The target is a hemerythrin-like domain-containing protein from a Myxococcales bacterium.

Target sequence: MGEVRDRVLAMHRELRCELAEVQRWARGAAVAPAEVPELRARLRALLLDFRVVLDAEEELLAPVLLGLDDWGPLRVLELHEQHEVQRGLVESILVRAANMGSAHALTVETDRLMLGLFRQGEEGNLREALLHDDLVLVDQSSG

Starting binder sequence: GPSKKEKFKKYKERLKKRFKKRVKIFKEIFRSDDDDEDDDDDDDDDDDDDDDVEDIVNPIMSRIANVFEELLDVVEEKFAADSKDDDDDDDD

Backbone model:
């Protein structure tokens, strides 16, 4: 369990570093028009890496969640629901950014990704899935 | 402490509230800046969504809603099963 949690957190940290790098570049006041195609390609690469991490996270966490208690299948389904929202965010930005020709537009999309990830609470979702306290308390009510 | 039924009801309400918040945030993130005109004034009015937002977001939101409906169905099934087991007092 701790090894899986550490691997997932490491993947999230790497994504956050990659996002911060893209955001810093996109917000640079001197992004030249010739740099726009490379910035767009970097945002695309980040979004594809995000999809890989979501898939890997589900593969790593599902066996752990299934083994916690009788609520395991519910915990896995809740994790999947949260990830489907995040996949939707990523897919929407991929489509929107595919042919953008300005640094400003790409900055808006990069900020949109950061805002979506922050508001959706990706680390909070992982923590809640692993520590489903309300369901545990329900199982212990006979005591 | 609260009963098992009350804890389960609170859990369901939390799931629904969280889902509604996620859907609202998702739509706000992709709403055009220049098309945000009616949220403040009227609770049941509608805003005509951006066409490009609808073309991208609506299919994704349908998929997400289907997964949430499946989640709620499993929650209801688990509660029903656990309520029957609670009729047996197995605390020694």
């Amino acid at each position: 369990m701790g090894e899986v949690r550490d691997r997932v957190l490491a993947m999230h940290r790497e994504l956050r570093c990659e996002l911060a790098e893209v955001q810093r570049w996109a917000r640079g006041a001197a992004v030249a028009p010739a740099e726009v195609p490379e910035l767009r390609a970097r945002l695309r690469a980040l979004l594809l890496d995000f999809r890989v991490v979501l898939d890997a996270e589900e593969e790593l966490l599902a066996p752990v969640l299934l083994g916690l208690d009788d609520w395991g299948p519910l915990r896995v389904l809740e994790l999947h629901e949260q990830h489907e929202v995040q996949r939707g965010l990523v897919e929407s930005i991929l489509v929107r950014a595919a042919n953008m020709g300005s640094a400003h537009a790409l900055t808006v999309e990069t900020d949109r990704l950061m805002l979506g990830l922050f508001r959706q609470g990706e680390e909070g979702n992982l923590r809640e899935a692993l520590l489903h306290d309300d369901l545990v308390l329900v199982d212990q009510s006979s005591g | 402490g609260p009963s098992k039924k009350e804890k389960f009801k609170k859990y369901k309400e939390r799931l629904k509230k969280r889902f509604k918040k996620r859907v609202k945030i998702f739509k706000e993130i992709f709403r055009s800046d220049d098309d945000d005109e009616d949220d403040d004034d009227d609770d049941d009015d509608d805003d005509d969504d951006d066409d490009d937002v609808e073309d991208i977001v609506n299919p994704i939101m349908s998929r997400i809603a289907n997964v949430f409906e499946e989640l709620l169905d499993v929650v209801e099934e688990k509660f029903a099963a656990d309520s029957k087991d609670d009729d047996d007092d197995d605390d020694d």

Every structure and outcome below is a computed prediction, with no confirmation by experiment.

The first variant gives the binder tryptophan in place of Lys4 and histidine in place of Arg14, and there is reason to expect weaker binding than with the starting design. Both sit on the binder's first helix. Arg14 forms a salt bridge with target Asp134, which the shorter, mostly neutral histidine does not keep. Lys4 only grazes the target, and the tryptophan finds no lasting partner. The lost charge pair is a plausible cause, and the starting design remains the running best.

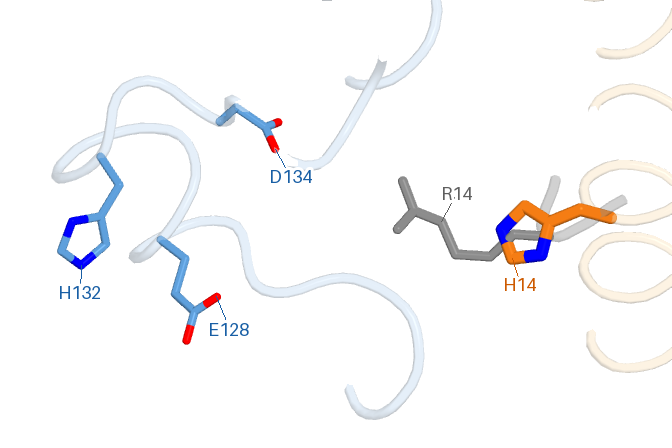
Histidine in place of binder Arg14 near target Glu128, His132 and Asp134, with the old side chain gray, the new one orange and target residues blue. Dashes in these pictures mark polar contacts in a single prediction; some don't hold up in repeat predictions, and the text doesn't count them.

On the binder's second helix, glutamate in place of Ile64 with arginine in place of Phe68 likely disfavors complex formation strongly. Ile64 rests against target Glu84 and Val85, and Phe68 against Glu81, while the variant cannot be placed reliably on the target. Burying two new charges may be costly, especially when one is an acid among acids.

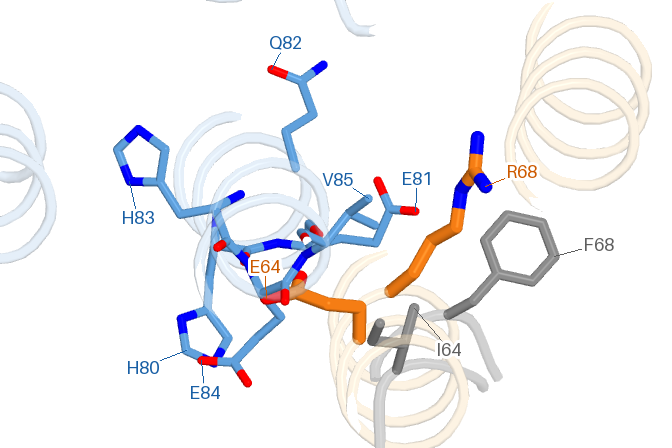
Glutamate and arginine in place of binder Ile64 and Phe68, laid onto the earlier pose beside target His80 through Val85.

With isoleucine in place of Arg22 and tyrosine in place of Arg63, the binder's predicted hold on the target should weaken sharply. Arg22 pairs with target Glu81, and Arg63 with Glu84 and Glu91. Neither replacement is charged, and no convincing bound arrangement emerges. Losing both positive charges along this acidic stretch may be responsible, as may the shapes of the new side chains.

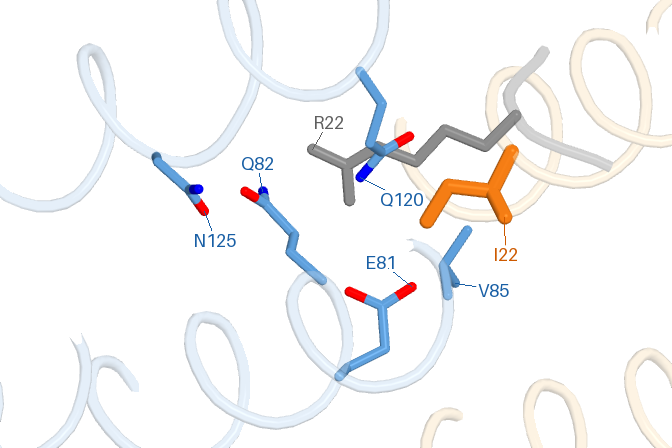
Isoleucine in place of binder Arg22, near target Glu81, Gln82 and Val85.

One would expect the variant with asparagine in place of Arg22 and phenylalanine in place of Val57 to bind more tightly than the running best. Asn22 still touches target Val85 but gives up the salt bridge to Glu81, while binder Arg14 gains one with target Glu78. Position 57 has no steady contact before or after. The benefit may come from neighboring residues settling differently, and neither substitution can claim it alone. Both carry forward.

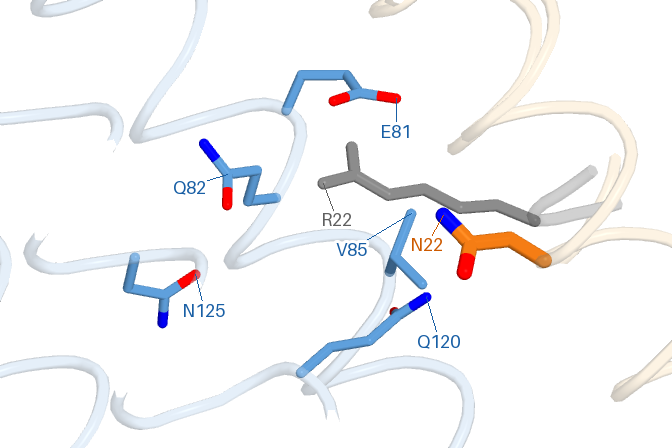
Asparagine in place of binder Arg22, near target Glu81, Gln82 and Val85.

Next come glutamine in place of Glu28 and methionine in place of Phe30, with reason to expect weaker binding. Binder residue 28 loses its backbone hydrogen bond to target Arg112. Met30 keeps the contact with target Ser92 and adds a backbone hydrogen bond to Arg96, but binder Arg14 loses its bridge to target Glu78. A flexible methionine may brace this end of the helix less well than a ring does. The pair is dropped.

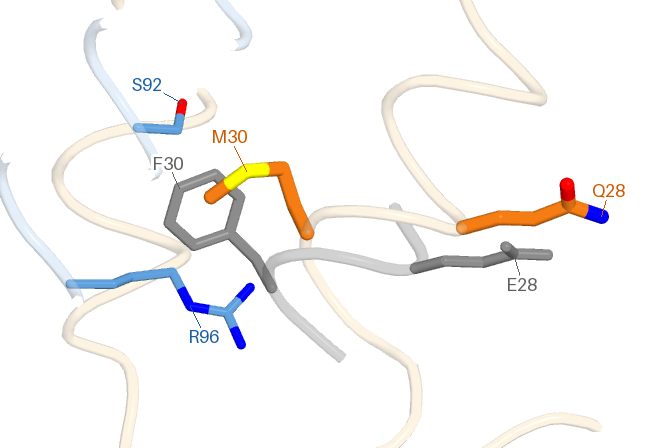
Methionine and glutamine in place of binder Phe30 and Glu28, with target Ser92 and Arg96.

Tyrosine in place of Phe8, together with glutamine in place of Tyr11, likely favors complex formation. Tyr8 keeps an aromatic ring against target Trp71. Gln11 gives up the old hydrogen bond to target Glu78 and lies against Trp71 and Leu74. The binder shifts, bringing its Arg18 to the backbone of target Glu78 and its Ile25 onto target Arg119. A slimmer residue at 11 may permit this seating, though the two substitutions are not tested apart. This becomes the running best.

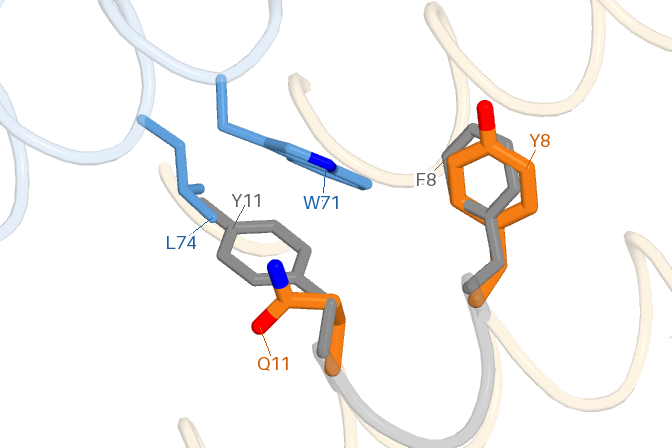
Glutamine and tyrosine in place of binder Tyr11 and Phe8, beside target Trp71 and Leu74, with the old binder laid onto the new pose.

When the binder takes lysine in place of Ile25 and isoleucine in place of Val74, modelled binding should weaken greatly. Ile25 leans on target Arg119, and Val74 on Leu74 and Leu77, but the variant has no dependable docked position. Repulsion between the lysine and Arg119 is a reasonable suspect, although the milder change at 74 could contribute.

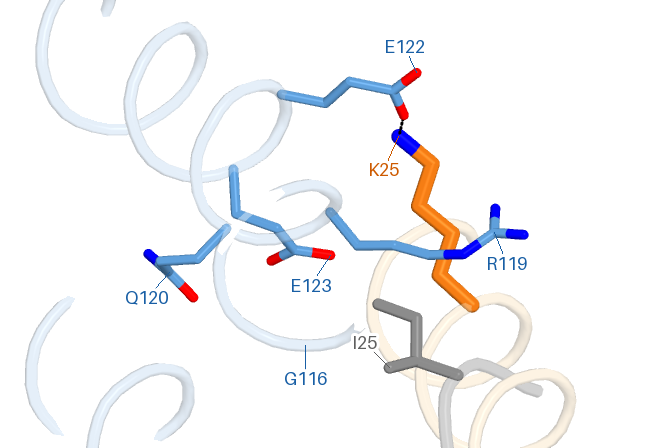
Lysine in place of binder Ile25, near target Arg119, Glu122 and Glu123.

One would expect a variant with lysine in place of Phe30 and alanine in place of Val75 to bind far more weakly. In the running best, Phe30 nestles among target Leu89, Ser92, Ile93, Arg96 and Arg112, and Val75 touches target Leu74. How the variant would sit is uncertain. Lysine would bring a positive charge to a greasy patch flanked by arginines, and alanine would cover less of Leu74, so both could hurt.

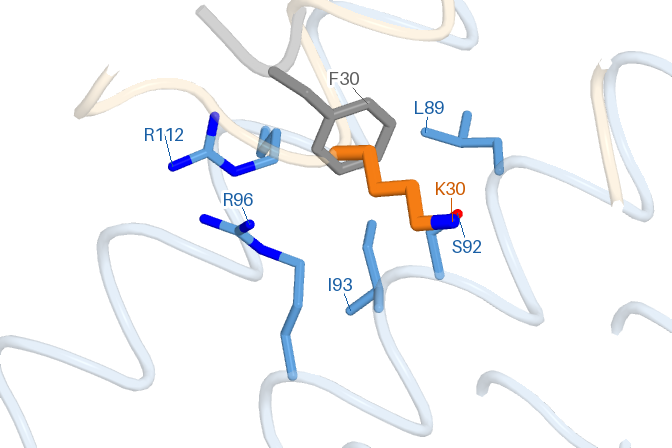
Lysine in place of binder Phe30, laid onto the earlier pose among target Leu89, Ser92, Ile93, Arg96 and Arg112.

There is reason to expect that isoleucine in place of Phe26 and methionine in place of Glu28 make binding neither stronger nor weaker. Phe26 covers target Gly88 and Leu89, whereas Ile26 meets Val85. Met28 loses the salt bridge to target Arg119. That bridge appears dispensable here, and a smaller hydrophobic residue at 26 seems tolerable, but the running best stays as it is.

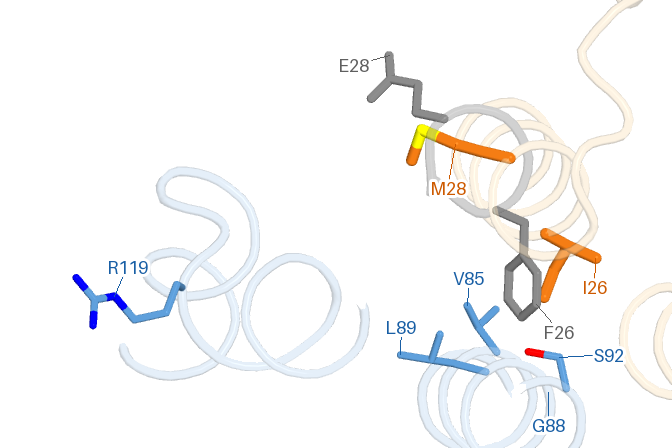
Isoleucine and methionine in place of binder Phe26 and Glu28, with target Val85, Gly88, Leu89 and Arg119.

Threonine in place of Lys7 with asparagine in place of Lys21 likely leaves complex formation unaffected. Lys7 only brushes target Trp71, so little is lost when threonine makes no steady contact. Asn21 hydrogen bonds to target Glu123, which the lysine had rested against. This looks like an even trade at the edge of the interface, and neither substitution is kept.

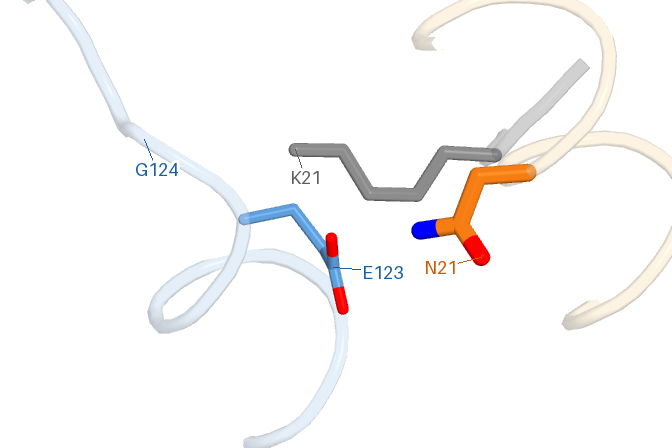
Asparagine in place of binder Lys21, beside target Glu123 and Gly124.

With methionine in place of Glu28 and histidine in place of Leu71, predicted contact with the target should weaken severely. Glu28 pairs with target Arg119, and Leu71 fits among target Leu74, Leu77, Glu78 and Glu81. The variant yields no trustworthy complex. Because Met28 is tolerated alongside Ile26, suspicion falls on histidine, whose flat, polar ring may fit poorly in the space leucine fills.

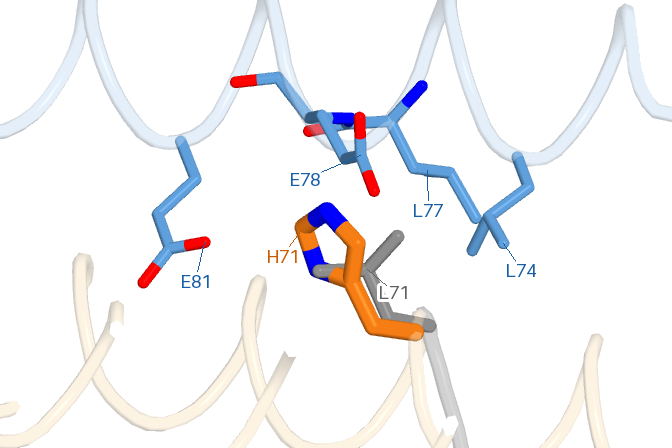
Histidine in place of binder Leu71, among target Leu74, Leu77, Glu78 and Glu81.

Given tyrosine in place of Gln11 and tryptophan in place of Phe26, one would expect much weaker binding than with the running best. The restored Tyr11 regains its hydrogen bond to target Glu78, while binder Arg14 loses its salt bridge to that residue and Arg18 its bond to the backbone. Trp26 spreads over target Val85, Gly88 and Leu89. Tyrosine may compete with the arginines, or the bulky tryptophan may unsettle the helix.

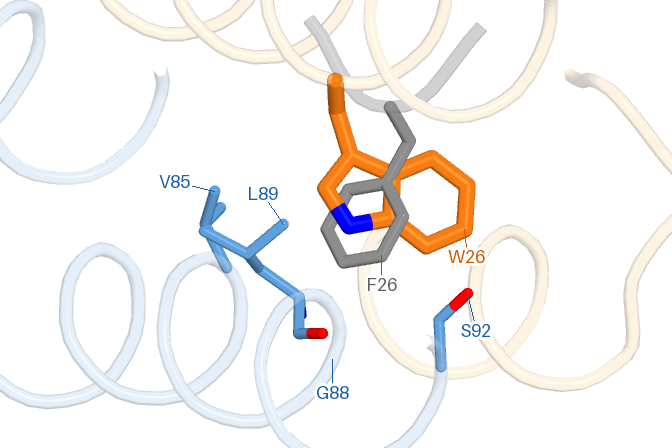
Tryptophan in place of binder Phe26, near target Val85, Gly88, Leu89 and Ser92.

There is reason to expect that leucine in place of Ile64 and phenylalanine in place of Val74 make binding stronger. Leu64 keeps the same target partners, Glu84 and Val85. Where Val74 touches target Leu74 and Leu77, the new ring reaches Trp71, Pro73 and Leu74, and elsewhere binder Asn22 gains a hydrogen bond to target Glu81. Aromatic rings often sit well against tryptophan and proline, which may explain the gain, though leucine could share in it. Both join the running best.

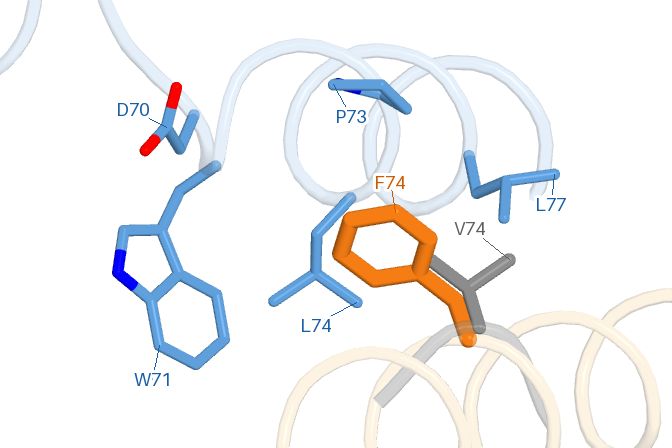
Phenylalanine in place of binder Val74, near target Trp71, Pro73, Leu74 and Leu77.

Alanine in place of Lys21 with asparagine in place of Asp92 likely disfavors complex formation. Lys21 now only skims target Arg119 and Glu122, and alanine has no lasting contact. Residue 92, at the binder's tail, has none in either form. Binder Phe26 slips off target Val85 and Leu89, but the contacts at the substituted positions do not explain the result.

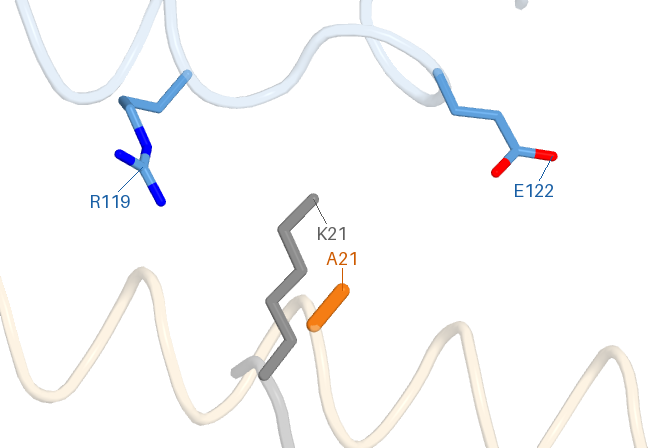
Alanine in place of binder Lys21, near target Arg119 and Glu122.

When the binder carries arginine in place of Asn58 and tyrosine in place of Ile60, its computed grip should weaken. Position 58 does not engage the target either way. Ile60 lies over target Gly88, and tyrosine extends to Arg87 and Glu91 as well. Meanwhile, binder Arg18 loses its salt bridge to target Glu78, and Asn22 its hydrogen bond to target Glu81. The larger ring may gain local contact at the first helix's expense.

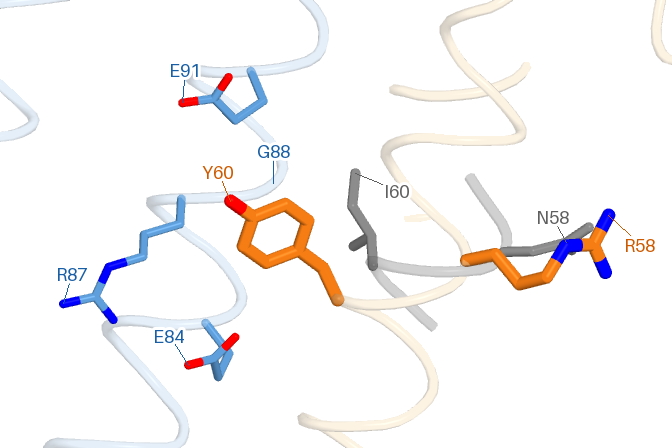
Tyrosine and arginine in place of binder Ile60 and Asn58, with target Glu84, Arg87, Gly88 and Glu91.

One would expect the variant with tyrosine in place of Ile60 and lysine in place of Leu71 to bind more weakly. Tyr60 again spans target Arg87, Gly88 and Glu91. Lys71 retains leucine's neighbors and adds a salt bridge to target Glu81, yet binder Gln11 loses touch with target Trp71, and Leu15 with target Glu78. Both Tyr60 variants disturb the first helix, which points to the tyrosine without clearing the lysine.

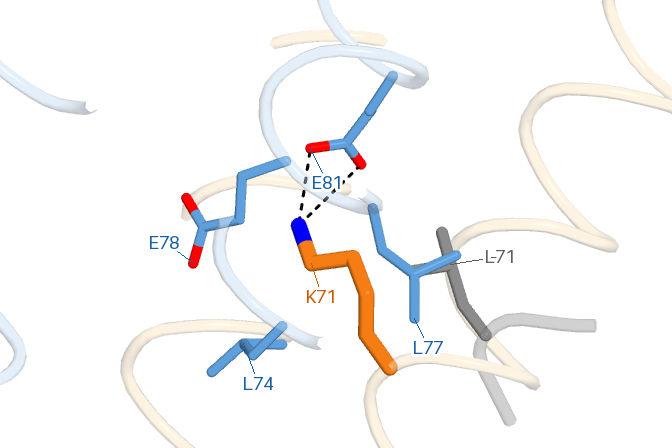
Lysine in place of binder Leu71, among target Leu74, Leu77, Glu78 and Glu81.

The best design overall combines Tyr8, Gln11, Asn22, Phe57, Leu64 and Phe74, and is predicted to bind far better than the starting design.

Its sequence is: GPSKKEKYKKQKERLKKRFKKNVKIFKEIFRSDDDDEDDDDDDDDDDDDDDDVEDIFNPIMSRLANVFEELLDFVEEKFAADSKDDDDDDDD

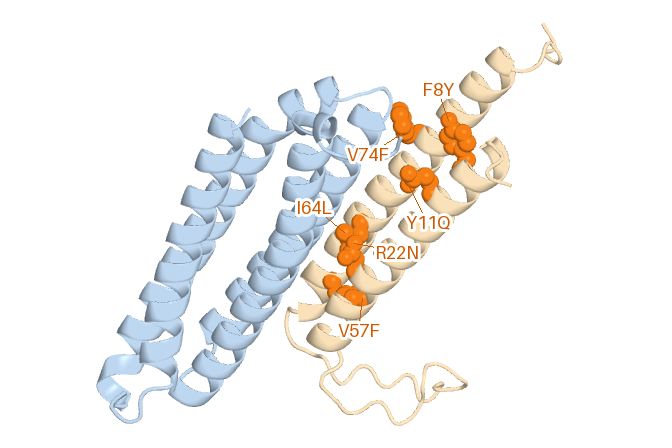
The whole final complex, with the target pale blue, the binder pale orange and side chains that differ from the start as orange spheres.

Against this target, the predictions favor two helices that present a hydrophobic face with well-placed positive charges. Aromatic residues at binder positions 8 and 74, along with glutamine at 11, gather around target Trp71. Leucine at 71 fits beside target Leu74 and Leu77, and an aliphatic residue at 64 covers target Val85. Binder Phe26, Phe30, Ile56 and Ile60 continue the packing along the target helix toward Val95, while Ile25 meets target Arg119. Binder arginines at 14, 18 and 63 answer the target's Glu78, Glu81, Glu84 and Glu91, and a small polar asparagine serves at 22.

The predictions argue against charged or polar replacements at binder positions 25, 30, 64 and 71, against removing Arg14 or Arg63, and against bulkier residues such as tryptophan at 26 or tyrosine at 60. Since the substitutions come in pairs, each of these preferences is an inference. Across them, extra contacts at one position seem to help only when the rest of the interface stays well seated.